# Antibody Fv edits against a Caballeronia DUF305 domain-containing protein

Target, a DUF305 domain-containing protein from Caballeronia (possibly a single domain): MIQGKTNLPYTGDADYDFVAQMTPLYQGAVDVAKVELQYGKDPELRKLAQSMVYSQQAQLNFMRTWLQTHQPAPTSKQ

Starting Fv, numbered sequentially along each chain: VH: EVKLVESGPELKKPGETVKISCKASGFFSDDDIMNWVKQAPGKGLKWMGWILVEFGATTYADDFKGRFAFSLETSASTAYLQINNLKNEDTATYFCARSLLEQQYLNYWGQGTTLTVSS VL: DIVMTQAPATLSVTPGDRVSLSCRASQSVFTAVYWYQQKSHESPRLLLKYARIPVSGIPSRFSGSGSGSDFTLTINSVEPEDVGMYYCQNSVTEIGTFGGGTKLEIK

Predicted starting complex, target first:
């Protein structure tokens, strides 16, 4: 069952579906990197995590802004 | 809305230290980022780096690694820029500018602090 | 680090002219480019975020375009109050950078 396994609704608009699916993955990456900054002690991992928090958040901000101005296109298979 | 008020003009000699303050209206949130921007007389804007409130994490542009330090006093909603071992080339207006992790553009600016370094 | 290159350095115009200011990034920044205006003796102010989205209160004559590495700020009909410096900035990484600026002046 495709919907049951993905737990993500598909619209048939590839651009919309990509952004909608990637948004929670990028939020998760930011959250994990913040945990490293909160509790991590390795200087190199902390530097990586700091870079990840900023850069992944930047892409997340773009994707969320894109979603605010775009609607999925109707499909011909209605 | 956020207001940023910087400390007043500074006149210094080479070798001295200056600490510029930037007080924000309201409280800092964890996702607040305070940026510092240098503008030498007649020159463009030069981004110096930032400090993230939540972790105290700092990033400095290459030209500002060493003598420059960013810090926060969160209980006073104040960010600081300290410049050690002042040089004549540090003569400039220094702006604080706020962004957020979720809005990484500089949407609020202080009025600027003019620093003059001369013998 | 990403280098932002602005052109021209100075743009002398007549009121009513349509003008375009160029900003080029040394590598792709998607649409993570922000435009600022600085009038004489003032702090900079944000005009456009994400290359083309105006901030509240910005006159409609200001518009932006571009994605990737080439960006343009357009002023449809320049007014005398538009005199000043214009800067582009990116912050797609933890290292943000400004372009060198374009001075807009009236002939």

All structures and binding effects described here come from computation, not from measurement.

## Heavy-chain loops and light-chain position 91

The first candidate, heavy-chain Phe55Leu/Leu101Lys with light-chain Ser91Pro, was computed to be unfavorable, leaving the starting design as the parent. In the parent, heavy-chain Phe55 lay against target Lys34 and Leu37, heavy-chain Leu101 against target Val53, Tyr54 and Gln57, and light-chain Ser91 against target Tyr54. The candidate could not be placed reliably. A charge on this largely nonpolar patch may have been costly, although no edit was isolated.

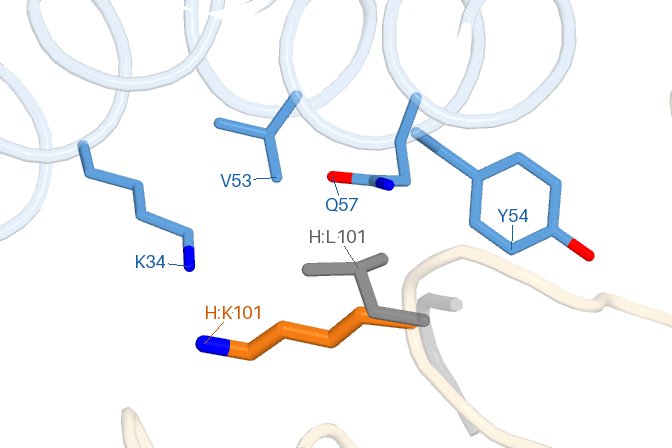
Heavy-chain Leu101Lys is overlaid on the parent's pose near target Lys34, Val53, Tyr54 and Gln57, with the old side chain gray, the new one orange and target residues blue. Only one of the repeated predictions is pictured each time, with dashes for its possible hydrogen bonds; only those that persist from model to model count as bonds in the text.

Heavy-chain Asp31Leu/Glu102Asp with light-chain Ser91Gly was also computed to be unfavorable and was dropped. No dependable pose emerged. Leucine could not keep the salt bridge from heavy-chain Asp31 to target Lys34, and glycine removed the side chain beside target Tyr54. Heavy-chain Glu102 had bonded to target Asn61 through its backbone, which aspartate could in principle still do.

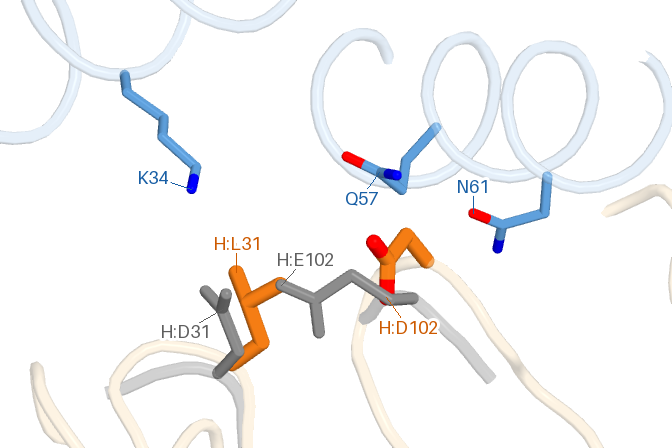
Heavy-chain Glu102Asp/Asp31Leu is overlaid on the parent's pose near target Lys34, Gln57 and Asn61.

On its own, heavy-chain Gln104Leu was computed to be unfavorable and was not kept. This CDR-H3 glutamine had rested against target Tyr54 and Ala58 while hydrogen-bonding to the Tyr54 backbone. Leucine has similar bulk but no amide, so the lack of a reliable pose suggested that the polar bond mattered.

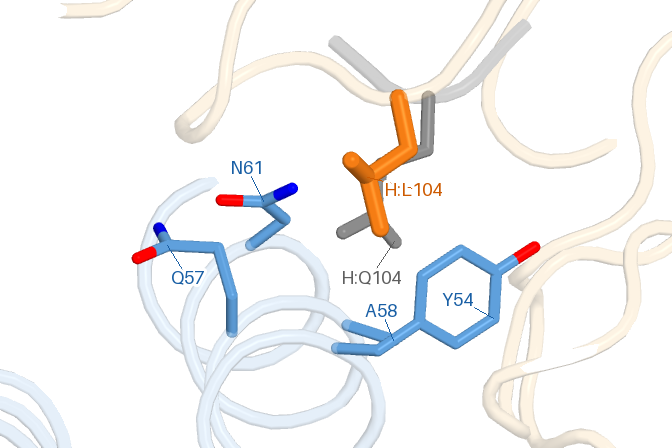
Heavy-chain Gln104Leu is shown with target Tyr54, Gln57, Ala58 and Asn61.

## The interface rim and CDR-H2

Combining heavy-chain Glu54Arg with light-chain Tyr50Phe/Glu94Ser was computed to be unfavorable, so the parent stood. Heavy-chain Glu54 had only grazed target Lys34, as had light-chain Tyr50 at target Asn61 and Thr65, whereas light-chain Glu94 lay against target Ser51 and Tyr54. The candidate's placement was uncertain. Charge repulsion near target Lys34 and lost packing from the shorter serine were both plausible causes.

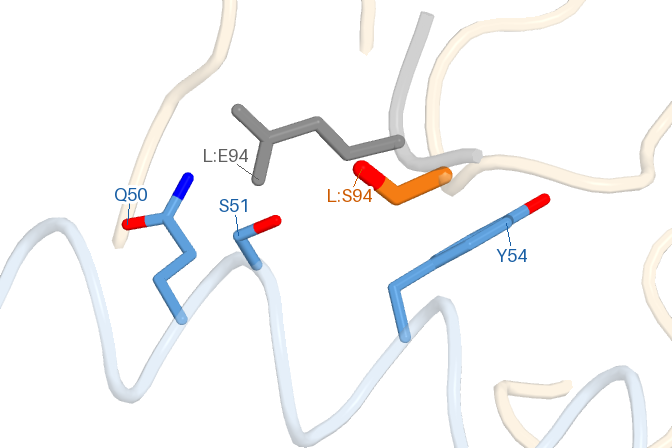
Light-chain Glu94Ser is overlaid on the parent's pose near target Gln50, Ser51 and Tyr54.

Heavy-chain Glu102Ser alone was computed to be roughly neutral and was not adopted. Serine preserved the backbone hydrogen bond to target Asn61, suggesting that the carboxylate added little. The salt bridge between heavy-chain Asp31 and target Lys34 disappeared with no evident net cost.

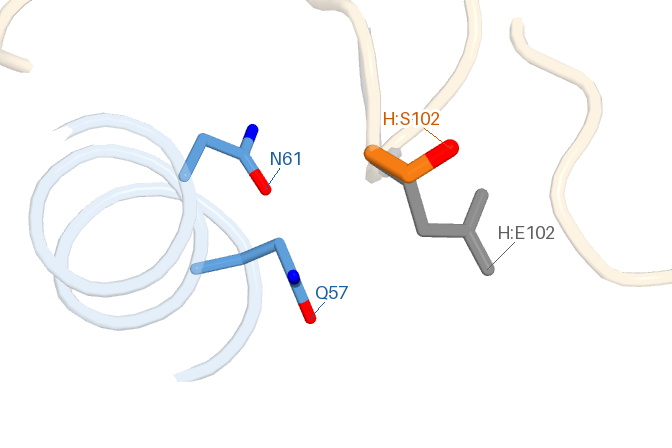
Heavy-chain Glu102Ser is shown with target Gln57 and Asn61.

The single edit heavy-chain Ala57Val was computed to be favorable and gave a new parent. Both residues sat against target Gln50 from CDR-H2, and the branched valine probably filled that space better. The gain came despite loss of the backbone bond from heavy-chain Glu102 to target Asn61.

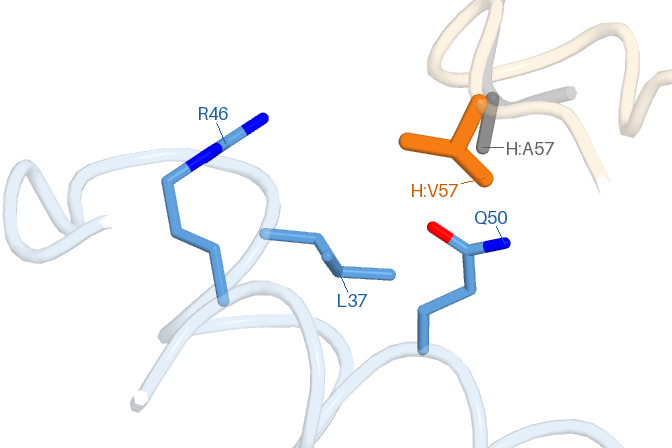
Heavy-chain Ala57Val is shown with target Leu37, Arg46 and Gln50.

## CDR-H3 and CDR-H2

Heavy-chain Leu101Phe/Glu102Ser/Gln104Leu was computed to be strongly unfavorable and was discarded. Leu101 had contacted target Val53, Tyr54 and Asn61, while Glu102 only skimmed the surface. No reliable pose resulted. Gln104Leu, which again removed the amide bonded to target Tyr54, was the likeliest cause given its effect alone.

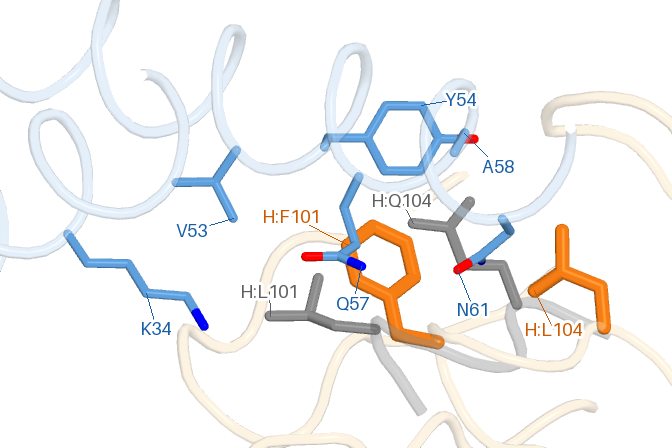
Heavy-chain Leu101Phe/Gln104Leu is shown with target Lys34, Val53, Tyr54, Gln57, Ala58 and Asn61.

The parent also outlasted heavy-chain Phe55Arg/Thr58Glu/Glu102Asp, which was computed to be strongly unfavorable. Phe55 had covered target Lys34, Leu37 and Gln38, and Thr58 had made a backbone hydrogen bond to target Gln50. The candidate had no trustworthy pose. Arginine plausibly suited a patch of leucine and lysine poorly, but the other edits may have contributed.

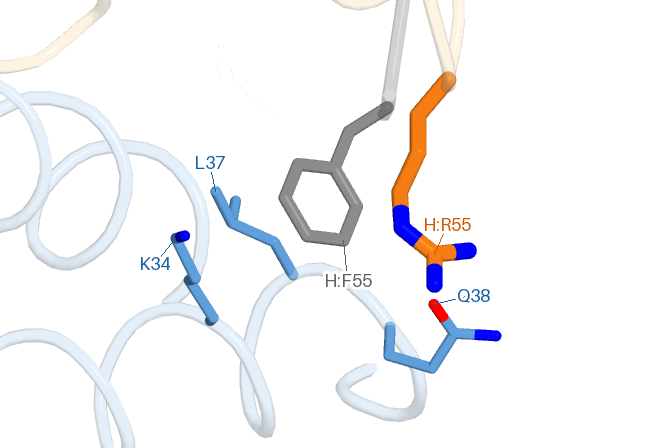
Heavy-chain Phe55Arg is overlaid on the parent's pose near target Lys34, Leu37 and Gln38.

Heavy-chain Glu102Ser/Gln104Leu was likewise computed to be strongly unfavorable and was set aside. It too lacked a reliable pose, showing that the earlier penalty did not require Leu101Phe. Since Glu102Ser alone had been neutral, the evidence again pointed to the bond between heavy-chain Gln104 and the target Tyr54 backbone.

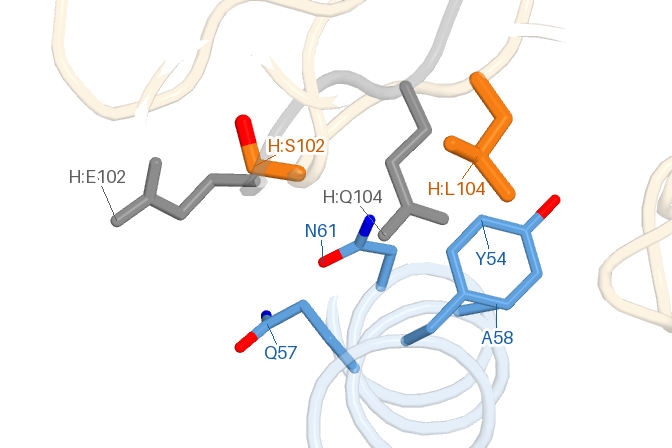
Heavy-chain Gln104Leu/Glu102Ser is shown with target Tyr54, Gln57, Ala58 and Asn61.

## CDR-L1 and the interface center

Pairing heavy-chain Glu102Ser with light-chain Phe30Leu/Ala32Asn was computed to be favorable, and all these edits entered the parent. In CDR-L1, Leu30 kept the contact with target Phe62, and Asn32 hydrogen-bonded to the target Ala58 backbone, where alanine had made no stable contact. Light-chain Tyr50 settled against target Asn61, heavy-chain Ser102 remained peripheral, and the heavy-chain Asp31 salt bridge was lost. The new amide bond was a plausible, though unisolated, source of the gain.

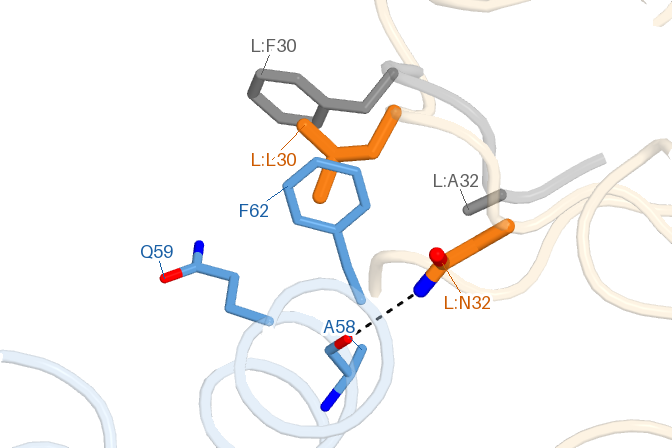
Light-chain Phe30Leu/Ala32Asn is shown with target Ala58, Gln59 and Phe62.

Next, heavy-chain Leu52Trp/Leu101Phe with light-chain Arg52Ser was computed to be favorable and became the parent. Heavy-chain Leu52 had scarcely reached target Val53, whereas tryptophan spanned target Lys34, Leu37 and Val53. Heavy-chain Phe101 gave up the backbone bond to target Asn61 but extended leucine's packing to target Val30 and Lys34. Heavy-chain Ser102 and Gln104 gained hydrogen bonds at target Gln57 and Ala58, respectively, while some contacts elsewhere lapsed, including heavy-chain Ile33 with target Tyr54. Light-chain position 52 made no lasting contact, so the larger rings probably helped by covering more nonpolar helical surface.

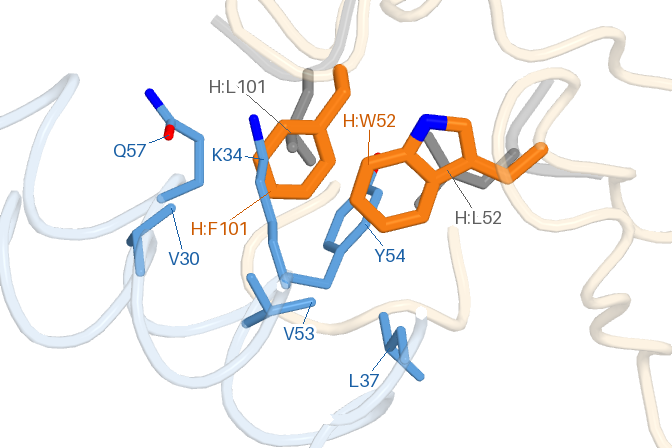
Heavy-chain Leu101Phe/Leu52Trp is shown with target Val30, Lys34, Leu37, Val53, Tyr54 and Gln57.

## CDR-L3 and the surrounding loops

Heavy-chain Ser99Ala with light-chain Gly96Asn was computed to be favorable, and both were carried forward. Neither original residue touched the target steadily, and afterward only light-chain Asn96 brushed target Tyr54. Light-chain Glu94 regained contact with target Ser51, while heavy-chain Phe101 left target Val30 and light-chain Val92 lost a backbone bond to target Ser55. These contacts did not explain the gain.

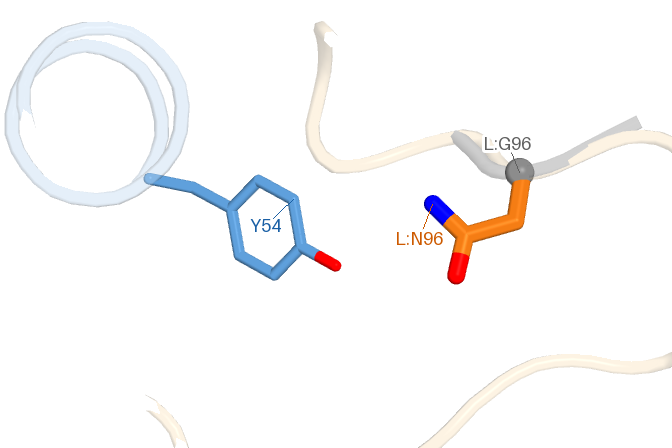
Light-chain Gly96Asn is shown with target Tyr54.

Light-chain Leu30Arg/Glu94Asn was computed to be unfavorable and was not retained. Arg30 lay against target Gln59 and Phe62 as leucine had. Asn94 still touched target Tyr54 but lost glutamate's hydrogen bond to target Gln50 and its contact with target Ser51. Heavy-chain Trp50 and Thr59 also disengaged from target Gln50, although heavy-chain Gln104 gained a bond to target Asn61. Disruption around target Gln50 was the likelier explanation.

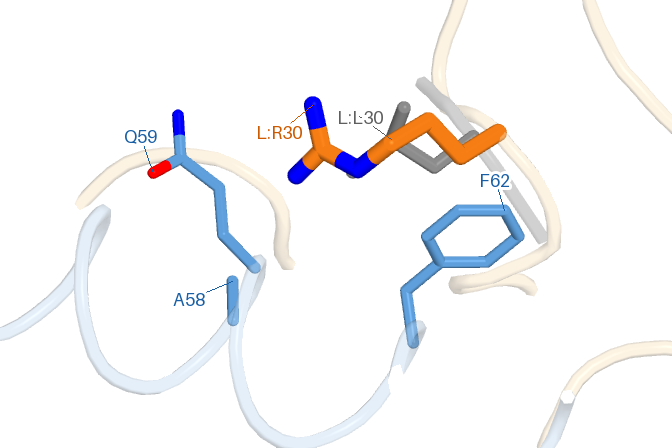
Light-chain Leu30Arg is shown with target Ala58, Gln59 and Phe62.

Heavy-chain Ile33Gly/Ser102Leu with light-chain Asn32Met was computed to be strongly unfavorable, leaving the parent unchanged. No credible pose was found. Methionine could not reproduce the bond from light-chain Asn32 to the target Ala58 backbone. Leucine may have crowded the backbone bonds from heavy-chain Ser102 to target Gln57 and Asn61, and glycine may have loosened CDR-H1, where Ile33 only grazed target Tyr54.

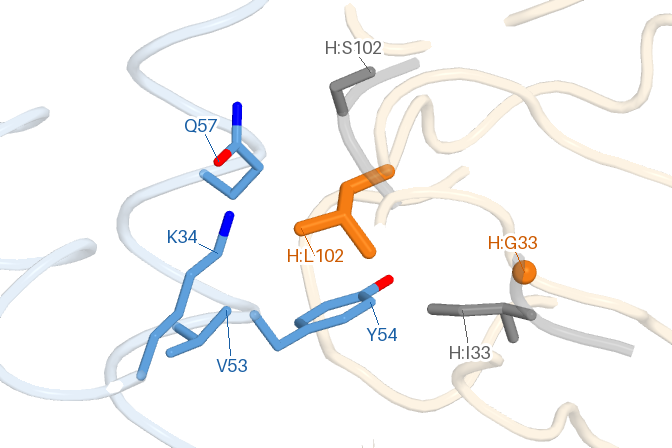
Heavy-chain Ser102Leu/Ile33Gly is shown with target Lys34, Val53, Tyr54 and Gln57.

For light-chain Pro54Leu, the effect was computed to be about neutral, and the parent was kept. Neither side chain at this CDR-L2 position made steady contact with the target, consistent with the lack of change.

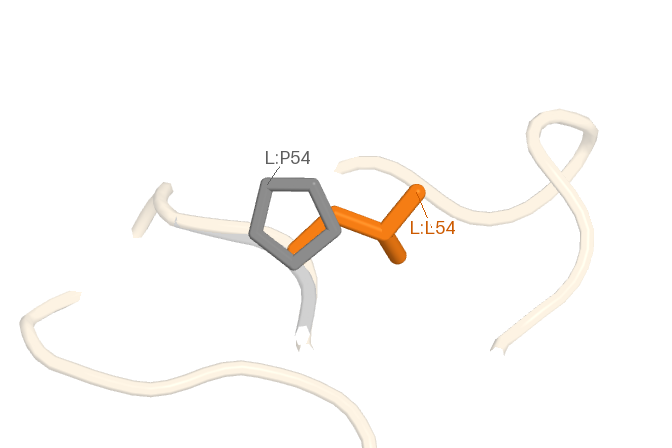
Light-chain Pro54Leu is shown, with no target residue close enough to be drawn.

## The complex as a whole

The best design carried heavy-chain Leu52Trp/Ala57Val/Ser99Ala/Leu101Phe/Glu102Ser and light-chain Phe30Leu/Ala32Asn/Arg52Ser/Gly96Asn. It was computed to be far more favorable than the starting design, with moderate confidence in its interface.

Final Fv: VH: EVKLVESGPELKKPGETVKISCKASGFFSDDDIMNWVKQAPGKGLKWMGWIWVEFGVTTYADDFKGRFAFSLETSASTAYLQINNLKNEDTATYFCARALFSQQYLNYWGQGTTLTVSS VL: DIVMTQAPATLSVTPGDRVSLSCRASQSVLTNVYWYQQKSHESPRLLLKYASIPVSGIPSRFSGSGSGSDFTLTINSVEPEDVGMYYCQNSVTEINTFGGGTKLEIK

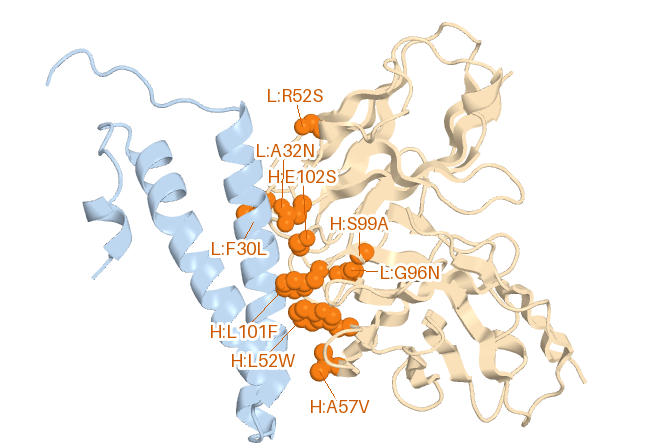
The final complex is shown with the target pale blue, the binder pale orange and side chains that differ from the start as orange spheres.

On this helical surface, the predictions favored aromatic side chains at heavy-chain positions 52, 55 and 101, covering target Lys34, Leu37, Val53 and Tyr54. Around target Gln50 they favored packing by heavy-chain Trp50 and Val57, with hydrogen bonds from heavy-chain Thr58 and Thr59 and light-chain Glu94. Amides at heavy-chain 104 and light-chain 32 suited the target backbone at Tyr54 and Ala58, serine sufficed at heavy-chain 102, and leucine at light-chain 30 met target Phe62.

The clearest edit to avoid was heavy-chain Gln104Leu. On weaker evidence from combined edits, the predictions also disfavored positive charges at heavy-chain 55 or 101, shorter side chains at light-chain 94, loss of the light-chain Asn32 amide, and proline or glycine in place of light-chain Ser91.